Researcher: A loop phenylalanine, set among glycines and hydrophobic side chains, marks this site on a methyltransferase domain-containing protein from Bacillales. The binder is a nanobody, numbered sequentially along its chain.

Target: MTTTNWQRQDVTQHYLEQVRGGIPFGVEQVKMTLQLINHFTPNPKRVMDLGCGNGFLAEILLKAYPEASALLIDHSEPMIQVAREYMSDYSNRCEIIQGDFSHSILKYVEPNSIDCIVSGFAIHHLTHEKKKALYREIHDVLVDGGIFINIEHTASATPAIEKLHDELFIDHLAFHNKRDRAAVATEYYNRPDKEDNILERVDIQVNWLREIGFQHSDCYFKWMELAVFGGVK

Starting nanobody: ELQLVESGGGLVQAGGSLTVSCAASGDLFSLLKVGWSRQAPGKERELVAEIEADGTINYADTVKGRFTISRDNAKNTLYLQMNSLKPEDTAMYYCAAEQLLMNIPILHWGQGTQVTVSG

Folding the sequences together gives this model.
Amino acid sequence: MTTTNWQRQDVTQHYLEQVRGGIPFGVEQVKMTLQLINHFTPNPKRVMDLGCGNGFLAEILLKAYPEASALLIDHSEPMIQVAREYMSDYSNRCEIIQGDFSHSILKYVEPNSIDCIVSGFAIHHLTHEKKKALYREIHDVLVDGGIFINIEHTASATPAIEKLHDELFIDHLAFHNKRDRAAVATEYYNRPDKEDNILERVDIQVNWLREIGFQHSDCYFKWMELAVFGGVK
Amino acid sequence: ELQLVESGGGLVQAGGSLTVSCAASGDLFSLLKVGWSRQAPGKERELVAEIEADGTINYADTVKGRFTISRDNAKNTLYLQMNSLKPEDTAMYYCAAEQLLMNIPILHWGQGTQVTVSG
């Protein structure tokens, strides 16, 4: 595609703004992800979206990197059906697999084969031991110089901080969606998926990445329990 | 951006029927979890009926057997057929859709359409 009249960053910014209605600083987190890729692993040829949901992150990557192909993995059969339709304009550039990454990803992808692995709000459902095991396999799957970036919900250090996080998140949702705060709070605290969260502090998870051998491992962005972290192989 | 616009509300006699509809903008409407909620004066908003992402339909106990939810994906339209209406069904009826972005649910609401059941 020729885009001589476009400033690609400005168009991407407008497209991403819909994320802000659901995620505090969501646009900034996605832009940070692209900045990290551009710096460490420029022009990736093969990317992977782990826990892809409807394919939102993978679509952003394929739009940003026209020569890339993507491997999308999610265990939810309904989500896989949504992803196939959502990603239909990219069908010649993506492979969408129903897969369970809580046990192993090596049955879906070979070692040393992926330039960039992203995940958005999916890994926090794994037990701590399974998170560590997954990070080891991510390291194996990446090429040398490949990058892993996790956009994620992480644990607060104390219950008091967790409460503040929840209240600020509710404030964000109510403001950006122009809704009554009490109604939003009720919906927020009654979300059934919150029971499935197994959160860990980002500093602990970054240390796991360092122990595994990732370089440049850090927390690149943090707002309360929301973080972008990862590393380079 | 996903936008939802309800229509078809009005005044109806007890025992009567009414269909409300919700026009949705945007691609992939057929894959969203969608539904109807209602809010009567002085009461909290309550779920009436919904279609899950996998197509499963759920109804509130108070409307089972009388209301039918359906979706026309070709027209991007959600319907609620309300039969055997009662004065207790008087409420503002809201269309809702749940969009997942990066595995985070984003809930979209319409502005509502008033249904008033007299007698």

Modeller: Every statement about binding here rests on a prediction of the interface, so structures and outcomes alike are computed, not measured. Each round mutates the best nanobody so far, the reference, and is compared with it.

Researcher: What does p.Met102Trp do in CDR3?

Modeller: Predicted affinity is lower. Binder Met102 nestles among target Ile23, Val30, Phe56, Leu57 and that phenylalanine, Phe121. Tryptophan may be too bulky for this pocket, though the variant cannot be placed reliably.

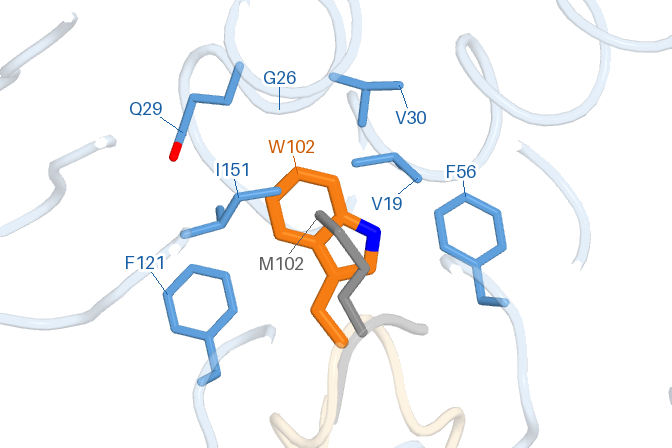
The p.Met102Trp site near target Val30, Phe56 and Phe121, with the old side chain gray, the new one orange and target residues blue. Throughout, dashed lines are the polar contacts of just the one model drawn; the discussion ignores those that don't recur across predictions.

Researcher: And a small side chain, p.Met102Ala?

Modeller: It is predicted to bind far worse, again with an uncertain pose. Alanine presumably leaves the hydrophobic pocket mostly empty.

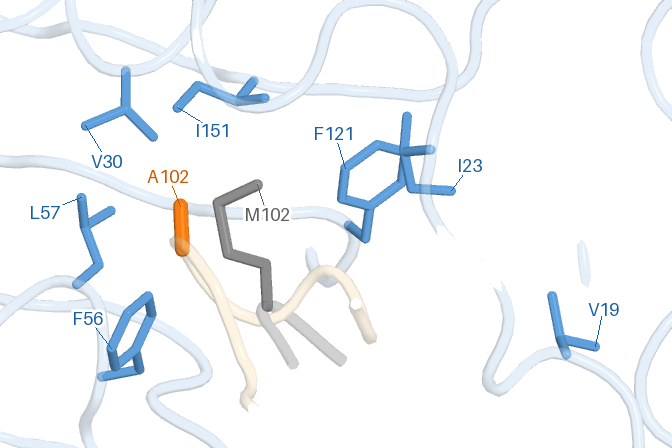
The p.Met102Ala site with target Ile23, Val30 and Leu57.

Researcher: What about p.Met102Val with p.Asn103Met?

Modeller: The pair lowers predicted affinity. Binder Asn103 ordinarily hydrogen-bonds to the backbone of target Gly51 and Gly120 and rests against Phe121. Methionine lacks that amide, and valine shortens the reach at 102, but without a dependable structure or separate variants neither takes the blame.

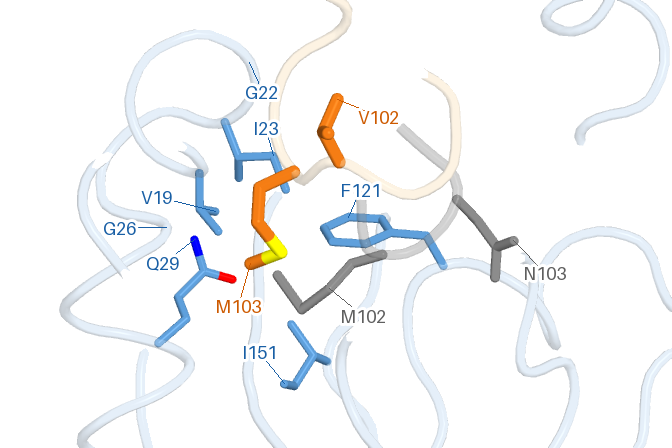
The p.Met102Val and p.Asn103Met variant laid onto the reference pose, near target Ile23 and Phe121.

Researcher: Further along CDR3, how does p.Ile106Asn fare?

Modeller: Predicted affinity is about the same, so the start remains the reference. Both side chains lie against target Gly22, suggesting that this contact does not require a hydrophobic partner.

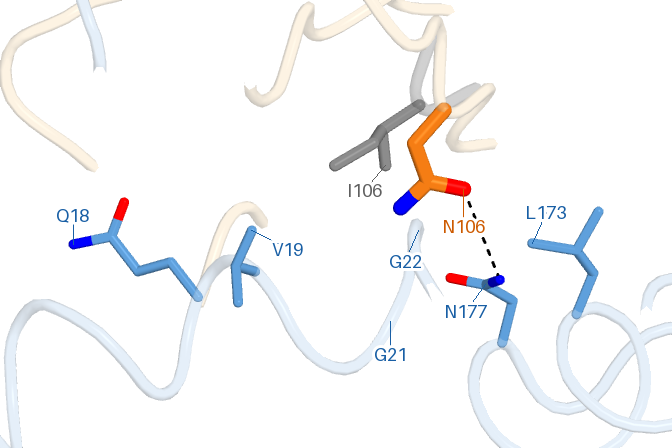
The p.Ile106Asn site beside target Gly21 and Gly22.

Researcher: And p.Asn103Tyr alone?

Modeller: Predicted affinity is far lower, and no trustworthy pose emerges. A large ring probably cannot reproduce the amide's close hydrogen bonds to the target backbone.

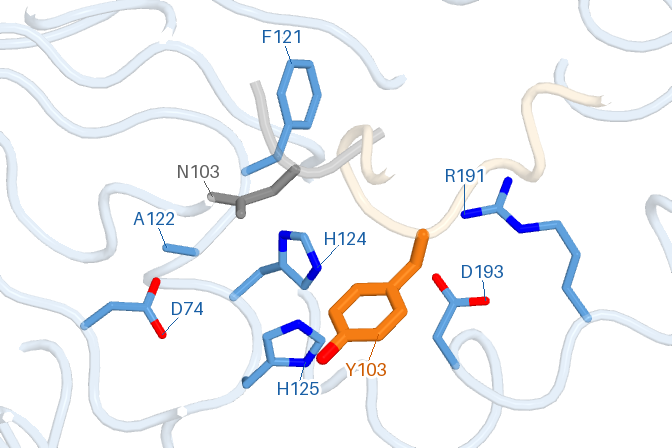
The p.Asn103Tyr variant laid onto the reference pose, near target Asp74, Phe121 and His124.

Researcher: What happens with p.Ser30Asn in CDR1 plus p.Ile106Leu?

Modeller: This variant is predicted to bind far better and becomes the reference. Binder Ser30 only grazes target Glu85, whereas the longer asparagine hydrogen-bonds to it. Binder Leu106 covers target Gly21 as well as Gly22, where the absence of side chains allows a close approach to the helix. Either mutation, or both, could supply the gain.

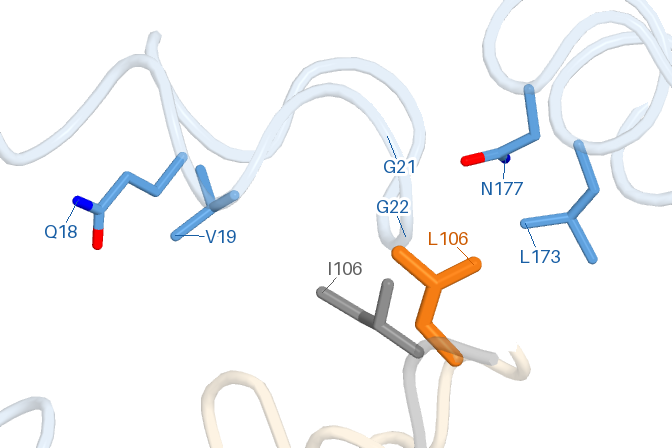
The p.Ile106Leu site with target Gly21, Gly22 and Leu173.

Researcher: Next door, what does p.Leu107Pro do?

Modeller: It makes predicted affinity far lower. Binder Leu107 leans on target Glu187, while proline only brushes target Asn177. The pose shifts, losing contacts with target Tyr86, Pro78 and Arg191 and gaining others with Glu85 and Gln18. Proline's constrained backbone may reshape the loop.

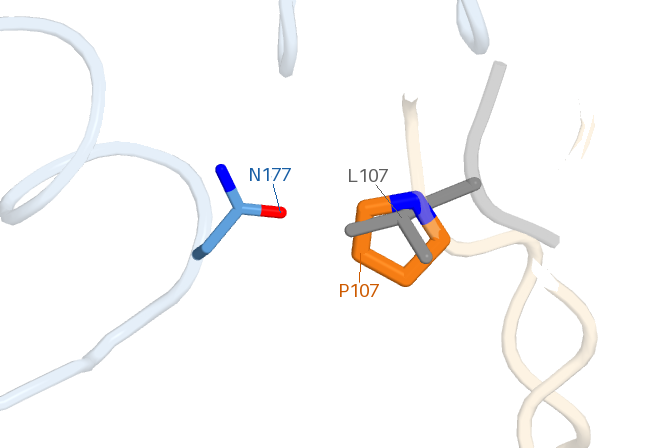
The p.Leu107Pro site near target Asn177, with the old binder laid onto the new pose.

Researcher: How about p.Asn103Ser with p.Pro105Lys?

Modeller: Together they are predicted to bind far worse, with no reliable placement. Serine may be too short to bridge the target glycines, while lysine brings positive charge to where binder Pro105 meets target Arg191. Their effects cannot be separated.

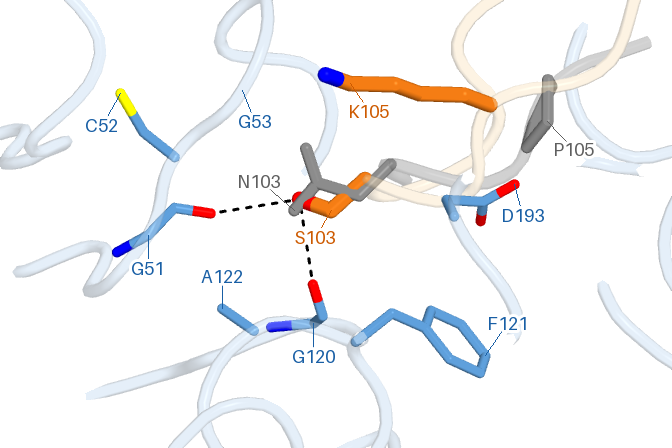
The p.Asn103Ser and p.Pro105Lys sites with target Gly51, Gly120 and Asp193.

Researcher: In CDR2, what comes of p.Ala53Met?

Modeller: Predicted affinity is higher, and the mutation is carried forward. Binder Ala53 scarcely reaches target Val82, but methionine settles against target Met79. The longer, flexible chain plausibly buries more hydrophobic surface.

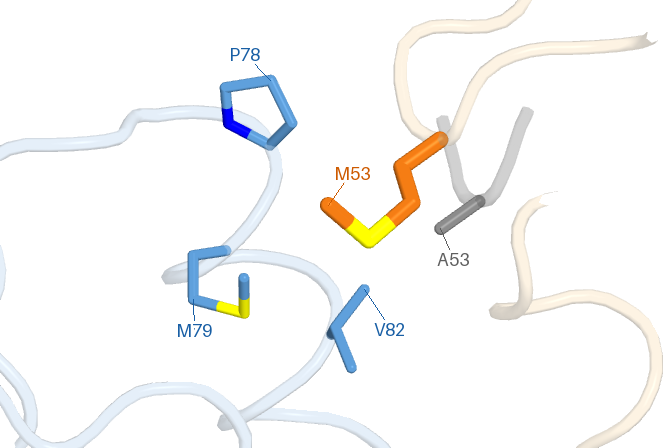
The p.Ala53Met site with target Pro78, Met79 and Val82.

Researcher: Back in CDR3, what about p.Leu106Gln?

Modeller: It is predicted to bind far worse. Glutamine keeps target Gly22 but loses Gly21, although binder Met53 gains target Pro78. Of the side chains tried at 106, only leucine covers both glycines, so its fit probably matters more than hydrophobicity alone.

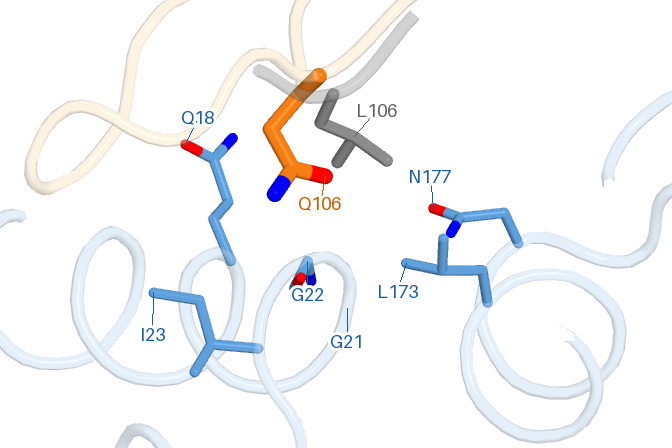
The p.Leu106Gln site beside target Gly21 and Gly22.

Researcher: And p.Leu107His?

Modeller: Predicted affinity is much lower. Histidine gives up leucine's packing against target Glu187 and just skims target Asn177. That suggests the packing matters even without proline's backbone constraint.

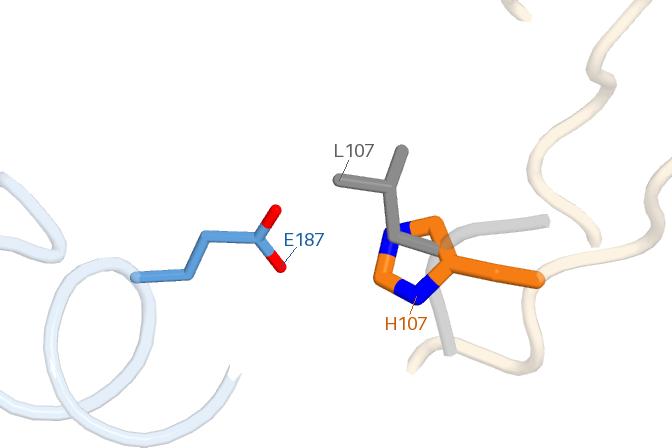
The p.Leu107His site with target Glu187.

Researcher: How does p.Leu107Pro behave now that the binder carries Met53?

Modeller: Again it is predicted to bind far worse. Proline makes only glancing contact with target Arg179 and Glu187. CDR1 changes too: binder Leu28 loses target Tyr86 and binder Leu31 loses target Val82 and Glu85, while binder Phe29 picks up that glutamate.

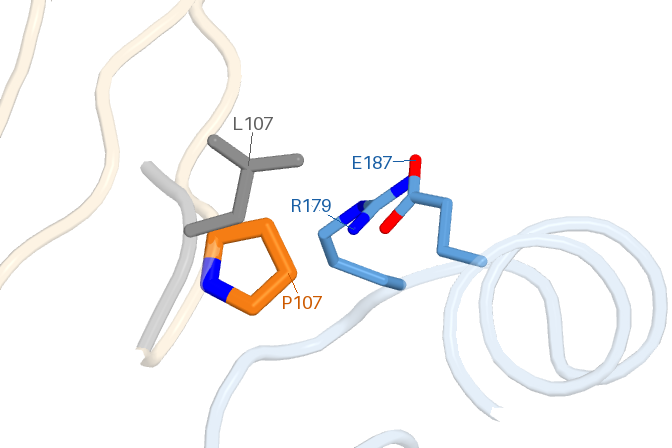
The p.Leu107Pro site with target Arg179 and Glu187.

Researcher: What do two aromatics, p.Ile104Phe and p.Leu107Phe, give?

Modeller: Far lower predicted affinity. Binder Phe104 keeps target Ile23 and Phe121 and adds Phe169, while binder Phe107 trades target Glu187 for Arg191, Pro192 and Asp193. Elsewhere, contact with target Pro78 appears, but binder Leu28, Met102 and Pro105 lose target Tyr86, Ile151 and Arg191 respectively. One or both rings may unsettle the surrounding fit.

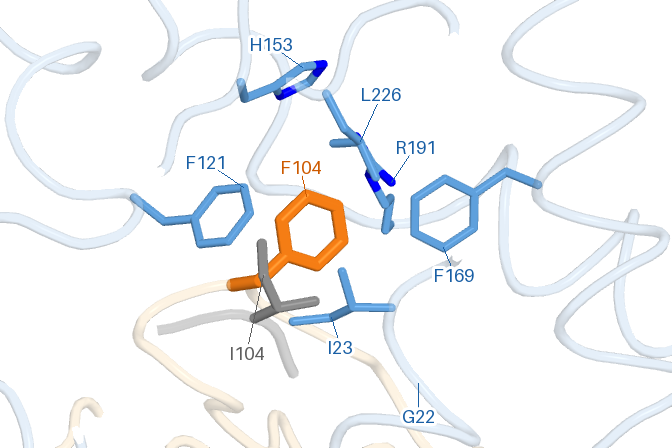
The p.Ile104Phe site among target Ile23, Phe121 and Phe169.

Researcher: And p.Leu101Tyr, also in CDR3?

Modeller: The variant is predicted to bind much worse. Leucine lightly touches target Gln18, Val19, Gly22 and Ile23, whereas tyrosine presses against target Val19, Ile23, Phe56 and Phe121 and hydrogen-bonds to Gln29. However, binder Leu100 loses its backbone hydrogen bond to target Asn54, binder Leu106 leaves target Gly21, and binder Arg45 nears the like-charged target Arg179. Those costs seem to outweigh the new packing.

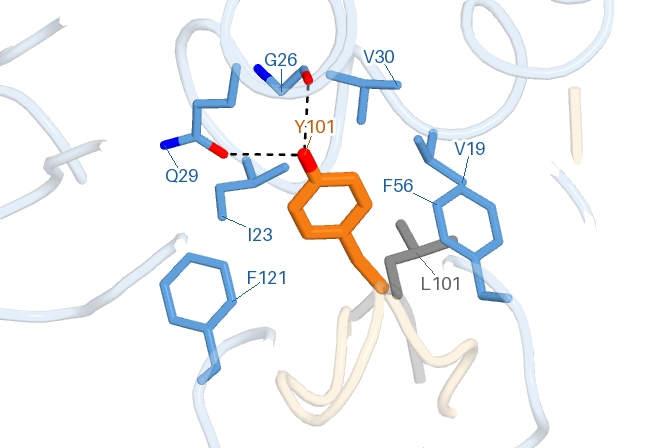
The p.Leu101Tyr site with target Val19, Gln29 and Phe56.

Researcher: In CDR1, what does p.Leu28Arg do?

Modeller: It is predicted to bind better, giving a new reference. Leucine simply rests on target Tyr86. Arginine preserves that packing, hydrogen-bonds to the tyrosine, including its backbone, and forms a salt bridge with target Glu59. A long chain with a positive tip appears to suit this aromatic and acidic patch.

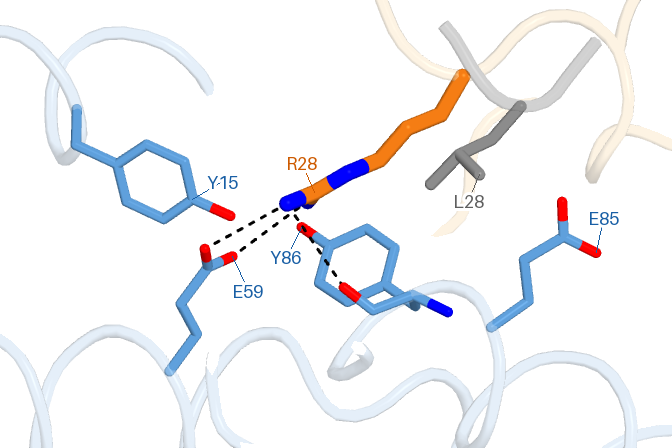
The p.Leu28Arg site with target Glu59 and Tyr86.

Researcher: What about p.Leu31Arg in CDR1 with p.Asn103Asp?

Modeller: Predicted affinity is far lower, and the pose is unresolved. Arginine may disturb the packing of binder Leu31 against target Glu85 and Tyr86. Aspartate has asparagine's shape but cannot donate its side-chain hydrogen bonds. Either could be responsible.

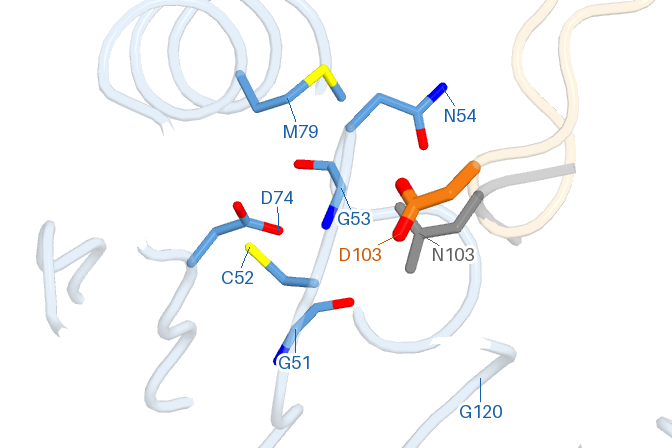
The p.Asn103Asp site with target Gly51, Asp74 and Gly120.

Researcher: And p.Leu31Asn with p.Asn103His?

Modeller: That pair is predicted to bind worse. Binder Asn31 exchanges leucine's packing for contact with target Val82 and a hydrogen bond to Glu85. Binder His103 stays against target Phe121 and bonds to Asp74 and the backbone of Gly51 and Gly53, but no longer Gly120. Elsewhere, packing is gained on target Glu85 and Ile23 and lost on Phe56 and Ile151, and binder Arg28 loses a hydrogen bond to target Tyr86. These mixed changes do not clearly explain the result.

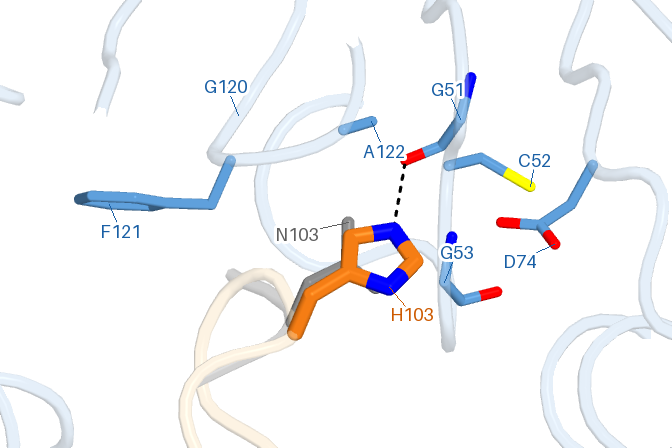
The p.Asn103His site with target Gly51, Gly53 and Asp74.

Researcher: Which design ranks best overall?

Modeller: The one carrying p.Leu28Arg, p.Ser30Asn, p.Ala53Met and p.Ile106Leu. Its interface is confidently modelled, and its predicted affinity is far higher than the starting nanobody's.

Final nanobody: ELQLVESGGGLVQAGGSLTVSCAASGDRFNLLKVGWSRQAPGKERELVAEIEMDGTINYADTVKGRFTISRDNAKNTLYLQMNSLKPEDTAMYYCAAEQLLMNIPLLHWGQGTQVTVSG

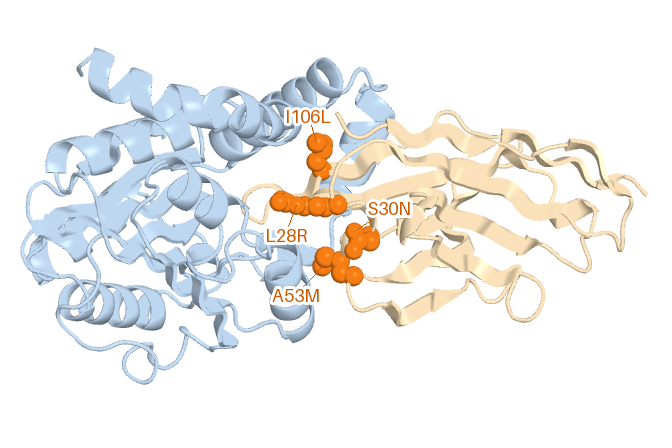
The final complex, with the target pale blue, the binder pale orange and side chains that differ from the start as orange spheres.

Researcher: So what does this target want from a binder?

Modeller: The predictions favor a closely fitted CDR3: flexible, hydrophobic Met102 in the pocket, the small amide of Asn103 bonded to the target backbone, and leucines at 106 and 107 against target Gly21, Gly22 and Glu187. Around it, they favor a long positive side chain at binder position 28 for target Glu59 and Tyr86, and methionine at 53 for target Met79. An amide at binder position 30 facing target Glu85 may help, though it is never tested alone.

They disfavor enlarging or shrinking binder Met102, replacing Asn103 or Leu107, and putting glutamine at 106. Every variant that adds an aromatic ring to CDR3 has lower predicted affinity, even where the ring makes new contacts.